Covering greasy side chains is easy with more grease, but it becomes harder when they lie beside long, positively charged ones that need water or a polar partner. That was the problem posed by this largely β-strand site on a bacterial sugar fermentation stimulation protein C-terminal domain-containing protein. The binder was a nanobody, whose three variable loops are called CDR1, CDR2 and CDR3. All structures and outcomes here came from computation, and no affinity was measured.

Target sequence: MRELLCRGKNCTLVENGIALFPDAVTARGLKHLVDFQQEIKGGHRAVMFYLIQRMDAEVFSPADMIDSAYSMELRKAVDNGLEILAYDVYLDLNKIYLNRKLPVRL

Starting nanobody: QVQLAETGGGLVQPGGARTLSCAASESIFDLSLTGWYRQAPGKPRELVAEILSNDYTYYGDSLKGRFTISRDNAANTVNLQMNNLAPEDTALYYCNAISVTPSGIYVYWGQGTQVTVSS

Modelled complex:
């Protein structure tokens, strides 16, 4: 049975209208990308959500200058079938609302 | 915790139309990525359509504009209108919702509703 696997990453760093993840080197984040690729090999659908906690971003990119290993693995994961979605979000009444889908620039 | 229930399946003749409905036990669809998937005999489950909380929609490549997804927040349903049905559309159709919360991302599936297009 094919399953749908999802993970979310909170993203608060924005520079010059570009939302960036991560904001520090993340061994755990890298491991999640590796794990997703194994699940995709097993025939599953995997989706990574980048939840941009800012309203001043126009595009999402991995933060090459902060964690190049993460950025390289993300590109590899997407080439291997990982779906990534970026949304800016806002909170209302303790709920997260997806506001706008942002383009992803790898 | 959240339960999804699909309705609207059954037997249909080729060229016919059907509307599938997915009802949620809680008001989640305006906060979710919601979609319809199908699994035909001997095939993997495939994406049919998705609708985002902001009403953007995406469709699987093979559907050729015959299917329309919509959300009714007042009725708390997400619907799939299927037109010009053919035997290759015979499948178990599943509703799915991905809810994004501060505590995590949660995936919900319904039990499915069978659509059978007579040959």
């Amino acid at each position: 049975m094919r399953e749908l696997l999802c993970r979310g990453k909170n993203c608060t760093l924005v520079e010059n209208g570009i939302a960036l993840f991560p904001d520090a080197v993340t061994a755990r984040g890298l491991k999640h990308l590796v794990d997703f690729q194994q699940e995709i090999k097993g025939g599953h659908r995997a989706v990574m959500f980048y939840l941009i906690q800012r309203m001043d971003a126009e595009v999402f990119s991995p933060a090459d200058m902060i964690d190049s290993a993460y950025s390289m693995e993300l590109r590899k994961a997407v080439d291997n079938g990982l779906e990534i979605l970026a949304y800016d979000v806002y909170l209302d009444l303790n709920k997260i609302y997806l506001n706008r889908k942002l383009p992803v620039r790898l | 915790q959240v339960q999804l229930a699909e309705t609207g399946g059954g037997l249909v003749q080729p060229g016919g139309a059907r509307t599938l409905s997915c009802a949620a036990s809680e008001s989640i669809f305006d906060l979710s990525l919601t979609g319809w998937y199908r699994q035909a005999p001997g095939k993997p489950r495939e994406l049919v359509a998705e609708i985002l909380s902001n009403d953007y929609t995406y469709y699987g490549d093979s559907l050729k504009g015959r299917f329309t997804i919509s959300r009714d927040n007042a009725a708390n349903t997400v619907n799939l209108q299927m037109n010009n049905l053919a035997p290759e559309d015979t499948a178990l159709y599943y509703c799915n919702a991905i809810s994004v919360t501060p505590s995590g991302i949660y995936v919900y599936w319904g039990q499915g509703t069978q659509v059978t297009v007579s040959s």

Residues are numbered sequentially along each chain, without an antibody numbering scheme. In the starting model, the binder's CDR3 lay across a nonpolar patch of the target: I98 met F49, V100 met L51, I96 and L98, P102 met I96, I105 met C6 and F49, and V107 met L4 and C6. The binder's framework residue W109 also reached target L4, while its CDR2 placed L52 against target Y87 and Y58 against target K101.

Each step mutated the best design so far, called the reference, and was compared with it. Every mutation named belongs to the binder.

## Step 1: Positions 58 and 105

Y58N+I105Y came out far behind the starting design in the prediction. Binder Y58 had rested against target K101, and I105 against target C6 and F49, but the variant could not be placed reliably. A bulky tyrosine may have fitted poorly where isoleucine sat, although the loss of the ring at 58 could not be judged separately.

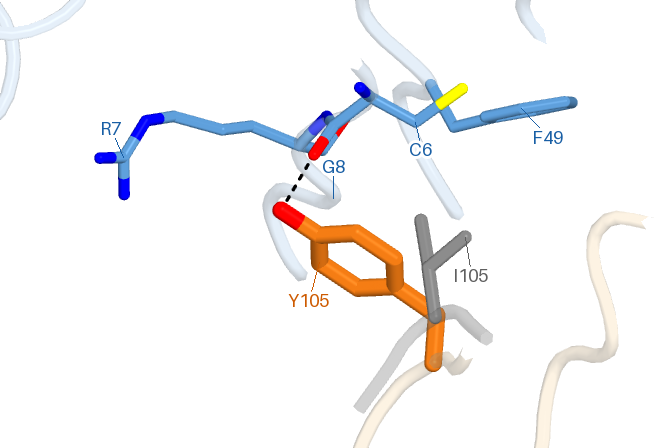
I105Y near target C6, R7, G8 and F49, with the old side chain in gray, the new one in orange and target residues in blue. Dashes in these pictures mark polar contacts in a single prediction; the text counts only contacts that most of the models share.

## Step 2: Two loops at once

With E50H+Y56L+V100L+P102E, the prediction fell behind the reference. Binder E50 and Y56 had made no consistent contact, whereas V100 and P102 had both covered target I96. The new binding mode was uncertain. Lengthening the valine and putting a charge beside a nonpolar patch were both plausible costs.

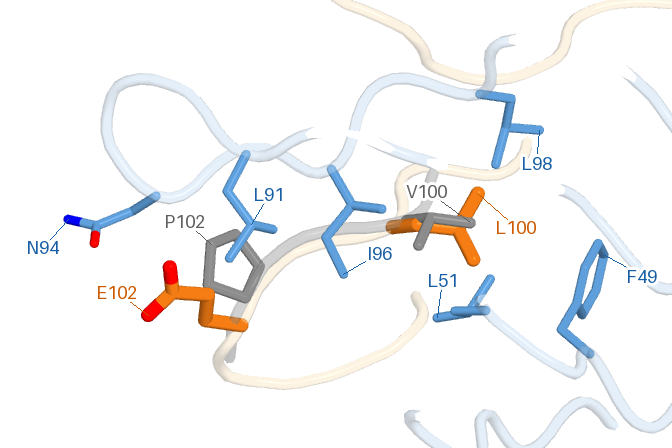
V100L and P102E with target L51, L91, I96 and L98.

## Step 3: Two aromatic rings

D30F+Y58W also came out behind. Binder D30 had no regular partner, and Y58 had lain along target K101. Tryptophan can in principle cover more of a lysine's hydrocarbon stem, but no dependable model of the complex emerged to show either new ring finding a place.

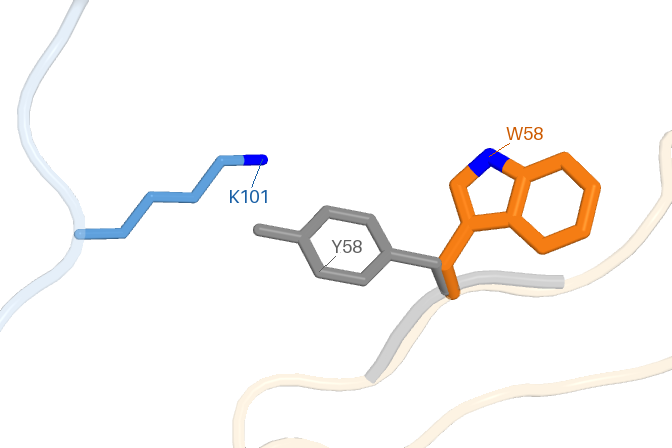
Y58W near target K101, with the variant laid onto the earlier design's pose.

## Step 4: Aliphatic residues in CDR2

The prediction put L52V+N54L behind the reference. Binder L52 had leaned on target Y87, and N54 had grazed target N99; the variant's position was unresolved. Valine may have been too short to reach the tyrosine, and leucine offered no side-chain hydrogen bond to the polar neighborhood of N99.

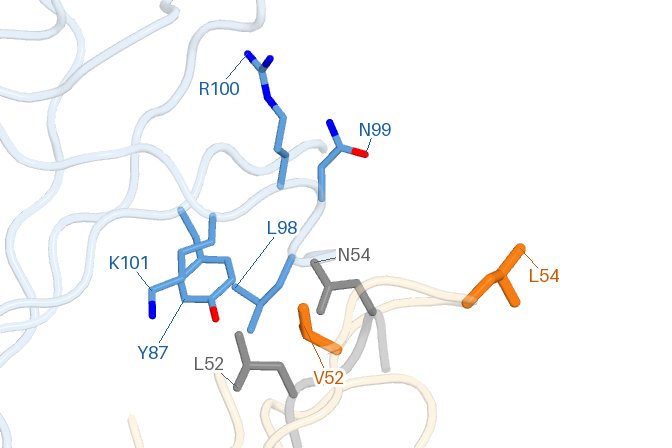
L52V and N54L beside target Y87, L98, N99 and R100.

## Step 5: Threonine and alanine in CDR2

N54T+Y58A came out level with the reference, which stayed in place. Binder T54 turned a glancing contact into a hydrogen bond with the backbone of target N99, and binder L52 gained contact with target R100. A58, however, no longer reached target K101. The gains may have offset that loss, and the ring at 58 was evidently dispensable in this combination.

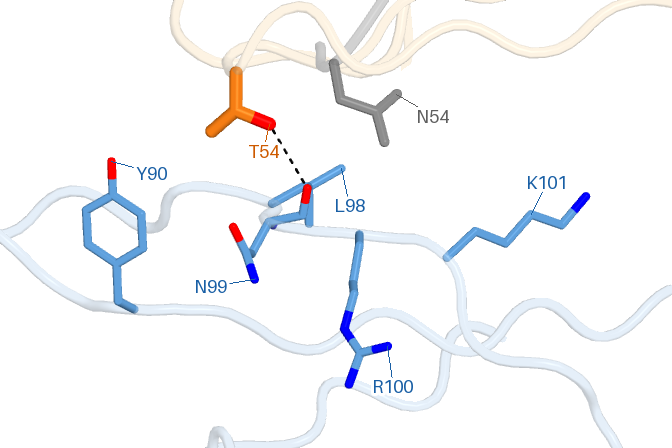
N54T with target L98, N99, R100 and K101.

## Step 6: Positions 31 and 102

L31E+P102T finished behind in the prediction. Binder L31 had not engaged the target consistently, while P102 had sat against target I96. With no trustworthy placement for the variant, the cause remained open, though replacing proline with a small polar residue could have loosened both the loop and its nonpolar contact.

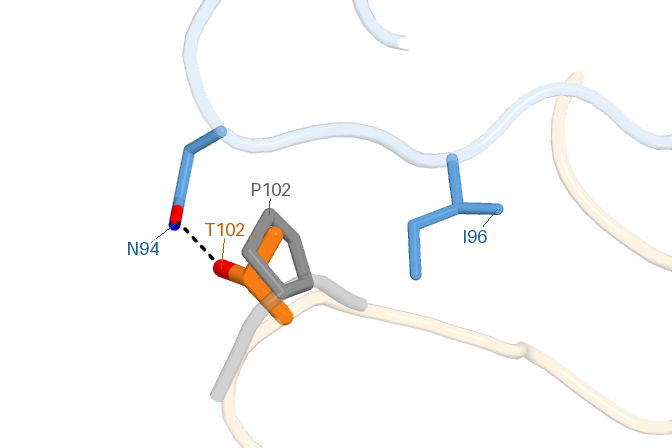
P102T near target N94 and I96.

## Step 7: Positions 33 and 107

L33P+V107L landed far behind the reference. Binder V107 had covered target L4 and C6, L33 had no stable contact, and the mutated binder found no clear docking position. Proline removes a backbone NH and restricts the chain's shape, so it may have distorted the end of CDR1. The longer leucine at 107 could also have contributed.

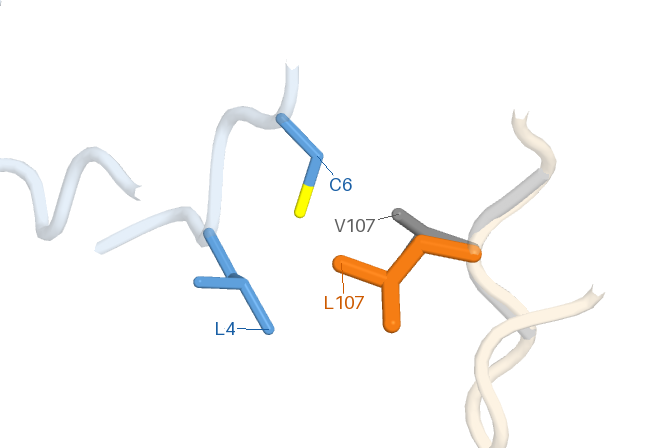
V107L beside target L4 and C6, with the variant laid onto the earlier design's pose.

## Step 8: Positions 50 and 96

For E50W+N96Y, the prediction was again far behind. Neither binder E50 nor N96 had held a target contact, and the variant's placement was unreliable, so the contacts did not explain the result. Two large rings near the bases of the loops may have crowded their neighbors.

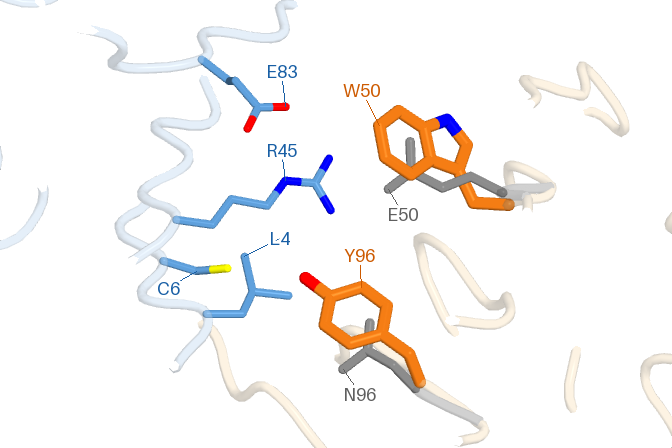
E50W and N96Y with target L4, C6, R45 and E83, the variant laid onto the earlier design's pose.

## Step 9: Moving a negative charge

D30N+Y58D drew even with the reference and was not kept. Binder D58 replaced the tyrosine's packing against target K101 with a salt bridge. Binder N30 now brushed target K95, and N54 gained a hydrogen bond to target N99. An exposed ion pair competes with water, which may be why these additions brought no clear advantage.

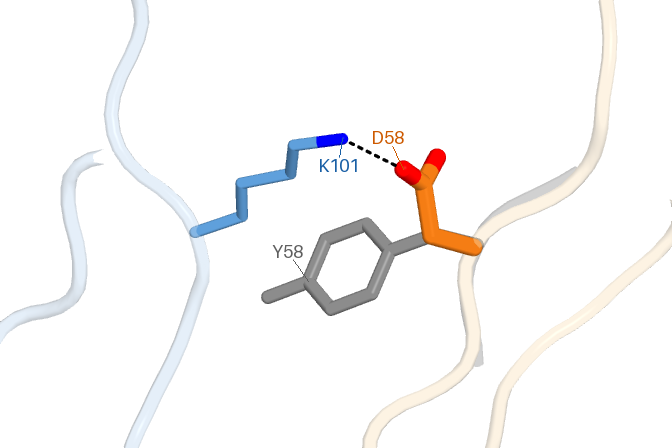
Y58D and target K101, with the old binder laid onto the new pose.

## Step 10: CDR1 and CDR3 together

S32N+P102F+S103D+V107E came out ahead in the prediction and became the reference. Where binder S32 had lacked a partner, N32 hydrogen-bonded to the backbone of target I96 and lay against L98. Binder F102 extended the proline's contact with I96 to target L91, N94 and K95. Binder E107 exchanged the valine's contacts with L4 and C6 for a salt bridge to target R45.

Position 103 still had no lasting contact, and binder W109 lost target L4. Broader nonpolar coverage and well-matched polar partners probably outweighed the losses, but no single mutation could take the credit.

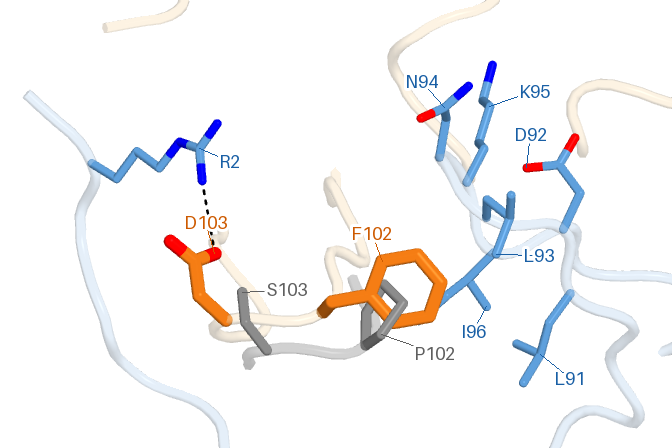
P102F and S103D with target L91, N94, K95 and I96.

## Step 11: Two glutamines

N96Q+Y106Q came out about level with the new reference and was set aside. Neither binder position held a target contact before or after. Elsewhere, binder L52 gained target R100 while V100 lost target L51, a small rearrangement consistent with the unchanged outcome.

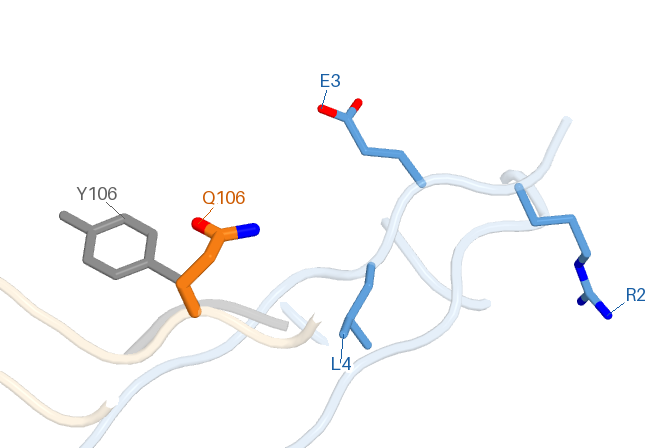
Y106Q near target R2, E3 and L4.

## Step 12: Revisiting four positions

N32S+F102P+D103E+E107I fell far behind in the prediction, and no convincing complex was modelled. The mutations removed the binder side chains that had bonded to the backbone of target I96, covered the surface around L91 and paired with target R45. This supported the value of N32, F102 and E107 as a group, without ranking them.

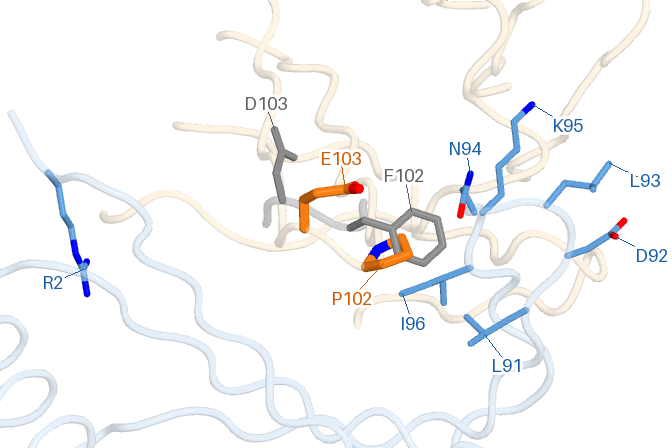
F102P and D103E with target L91, N94, K95 and I96.

## Step 13: The first half of CDR3

The reference stayed far ahead of I98L+V100G. Binder I98 had contacted target F49, and V100 had covered target L51 and I96; afterward the docking was uncertain. Glycine probably left a gap and made the loop more flexible, while leucine changed the branching of the side chain against F49.

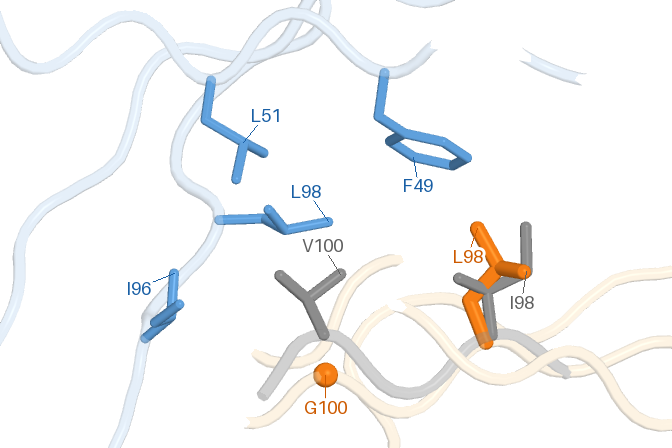
V100G and I98L with target F49, L51, I96 and L98, the variant laid onto the earlier design's pose.

## Step 14: Three rings and an amide

L52F+T101Y+F102Y+Y106Q came out far behind, with no reliable placement. Binder L52 had touched target Y87 and L98, T101 had skimmed target I96, and F102 had covered the surface from L91 to I96. Added bulk or an unpartnered hydroxyl may have interfered. Y106Q, which removed no contact and had been tolerated in step 11, was the least likely cause.

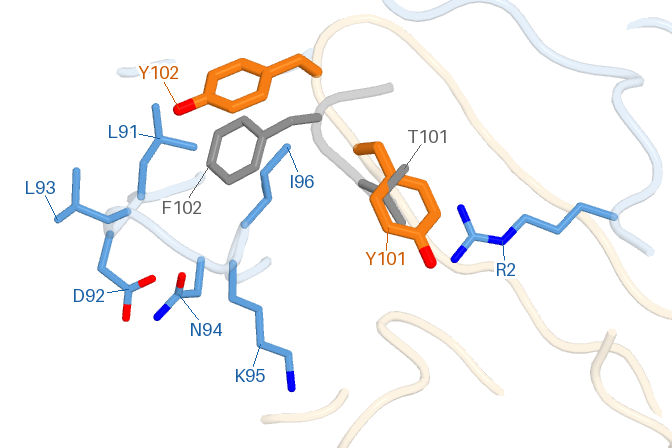
F102Y and T101Y near target L91, N94, K95 and I96, with the variant laid onto the earlier design's pose.

## Step 15: Smaller residues in CDR1

F29T+L33A moved ahead in the prediction and was carried forward. Binder T29 only grazed target K95, as the phenylalanine had. In the outgoing reference, binder L33 had rested on target Y87, whereas A33 just brushed target L98.

Binder E50 now met Y87, binder L52 reached target R100, and the binder's framework R45 came against the target's own R45. Binder V100 lost target L51, and I105 lost target C6. Trimming CDR1 may have let CDR2 settle closer, a benefit that the mutated residues' own contacts would not reveal.

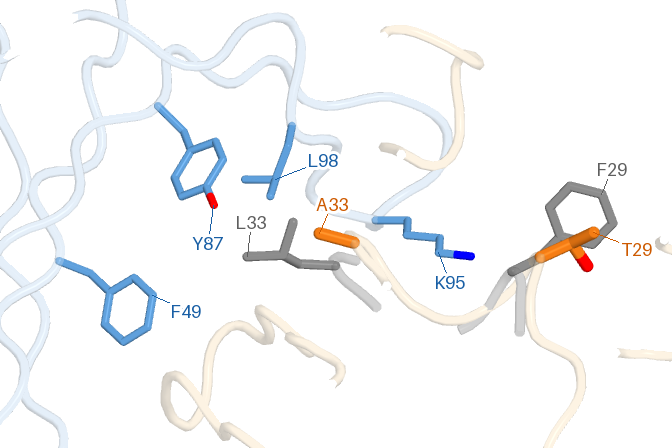
L33A and F29T with target F49, Y87, K95 and L98.

## Step 16: Positions 56 and 99

Y56N+S99L came out ahead and took over as the reference. Binder Y56 had by then come to lie against target N99 and R100, and N56 replaced that packing with a hydrogen bond to the backbone of N99. A compact amide may have suited this strand better than a ring. Binder position 99 made no consistent contact as either residue, but an effect on the shape of CDR3 could not be excluded.

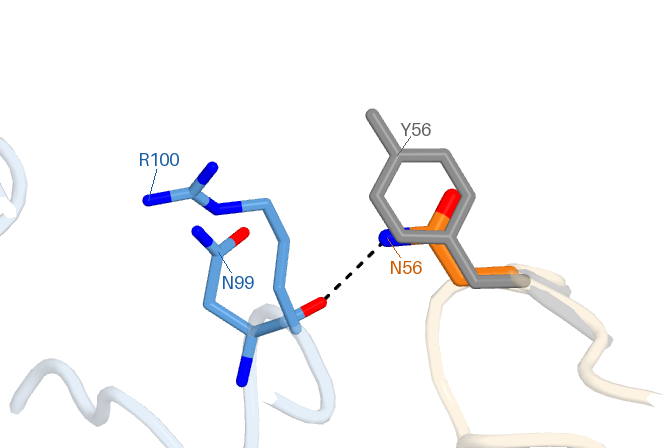
Y56N beside target N99 and R100.

## Step 17: Positions 52 and 58

In the prediction, L52F+Y58S came out behind the reference. Binder F52 kept the leucine's contacts with target Y87, L98 and R100 and added N99. Binder Y58 had lain against target R100 and K101 and hydrogen-bonded to the K101 backbone, but S58 scarcely reached either.

Binder E50 lost its salt bridge to K101, and N54 its bond to the N99 backbone, although N56 gained a hydrogen bond to N99 and I98 reached target L98. The extra packing apparently did not make up for the disrupted polar network.

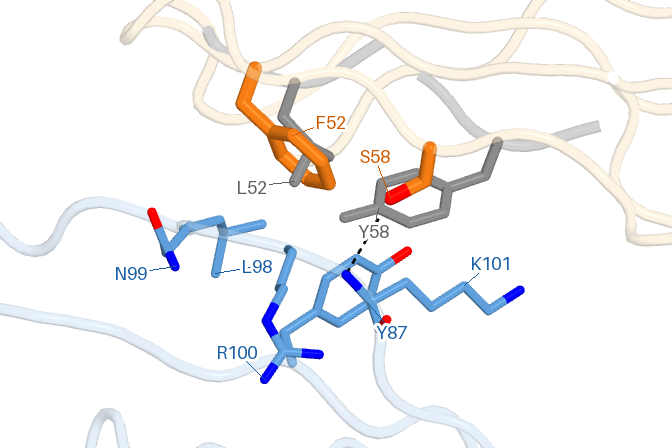
L52F and Y58S with target Y87, L98, N99, R100 and K101.

## The resulting design

The best design was the reference from step 16, carrying F29T+S32N+L33A+Y56N+S99L+P102F+S103D+V107E. It came out far ahead of the start in the prediction, with a confidently modelled interface.

Final nanobody: QVQLAETGGGLVQPGGARTLSCAASESITDLNATGWYRQAPGKPRELVAEILSNDNTYYGDSLKGRFTISRDNAANTVNLQMNNLAPEDTALYYCNAILVTFDGIYEYWGQGTQVTVSS

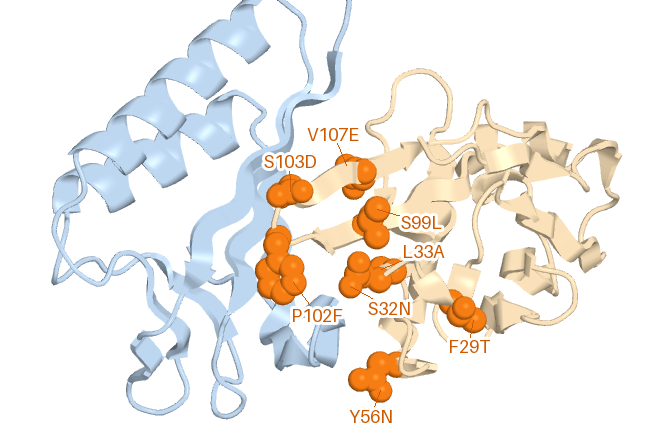
The whole final complex, with the target in pale blue, the binder in pale orange and the side chains that differ from the start as orange spheres.

The predictions favored nonpolar coverage of the target's greasy patch. Binder I98 lay against target F49 and Y87, V100 against I96 and L98, I105 against F49 and L51, and L52 against Y87, L98 and R100. These medium-sized aliphatic residues were never improved upon, while binder position 102 accommodated a phenylalanine spanning target L91, N94 and I96.

Around that patch, the predictions favored compact amides facing the target's backbone, with binder N32 bonding to I96 and both N54 and N56 to N99. Acids met the basic residues: binder E107 paired with target R45, and binder E50 paired with target K101 while hydrogen-bonding to Y87. Binder Y58 supplied packing and a backbone bond at K101, though early variants held level without it. Small residues were favored at binder 29 and 33, and the closeness of the two chains' R45 residues remained a possible source of repulsion.

Because mutations always came in groups, the cautions were tentative. The predictions disfavored combinations with proline at binder 33, glycine at 100, polar replacements at 102, or new aromatic rings at 50, 52, 96, 101 or 105. They favored keeping the nonpolar center well fitted and giving the backbone and charges around it suitable polar partners.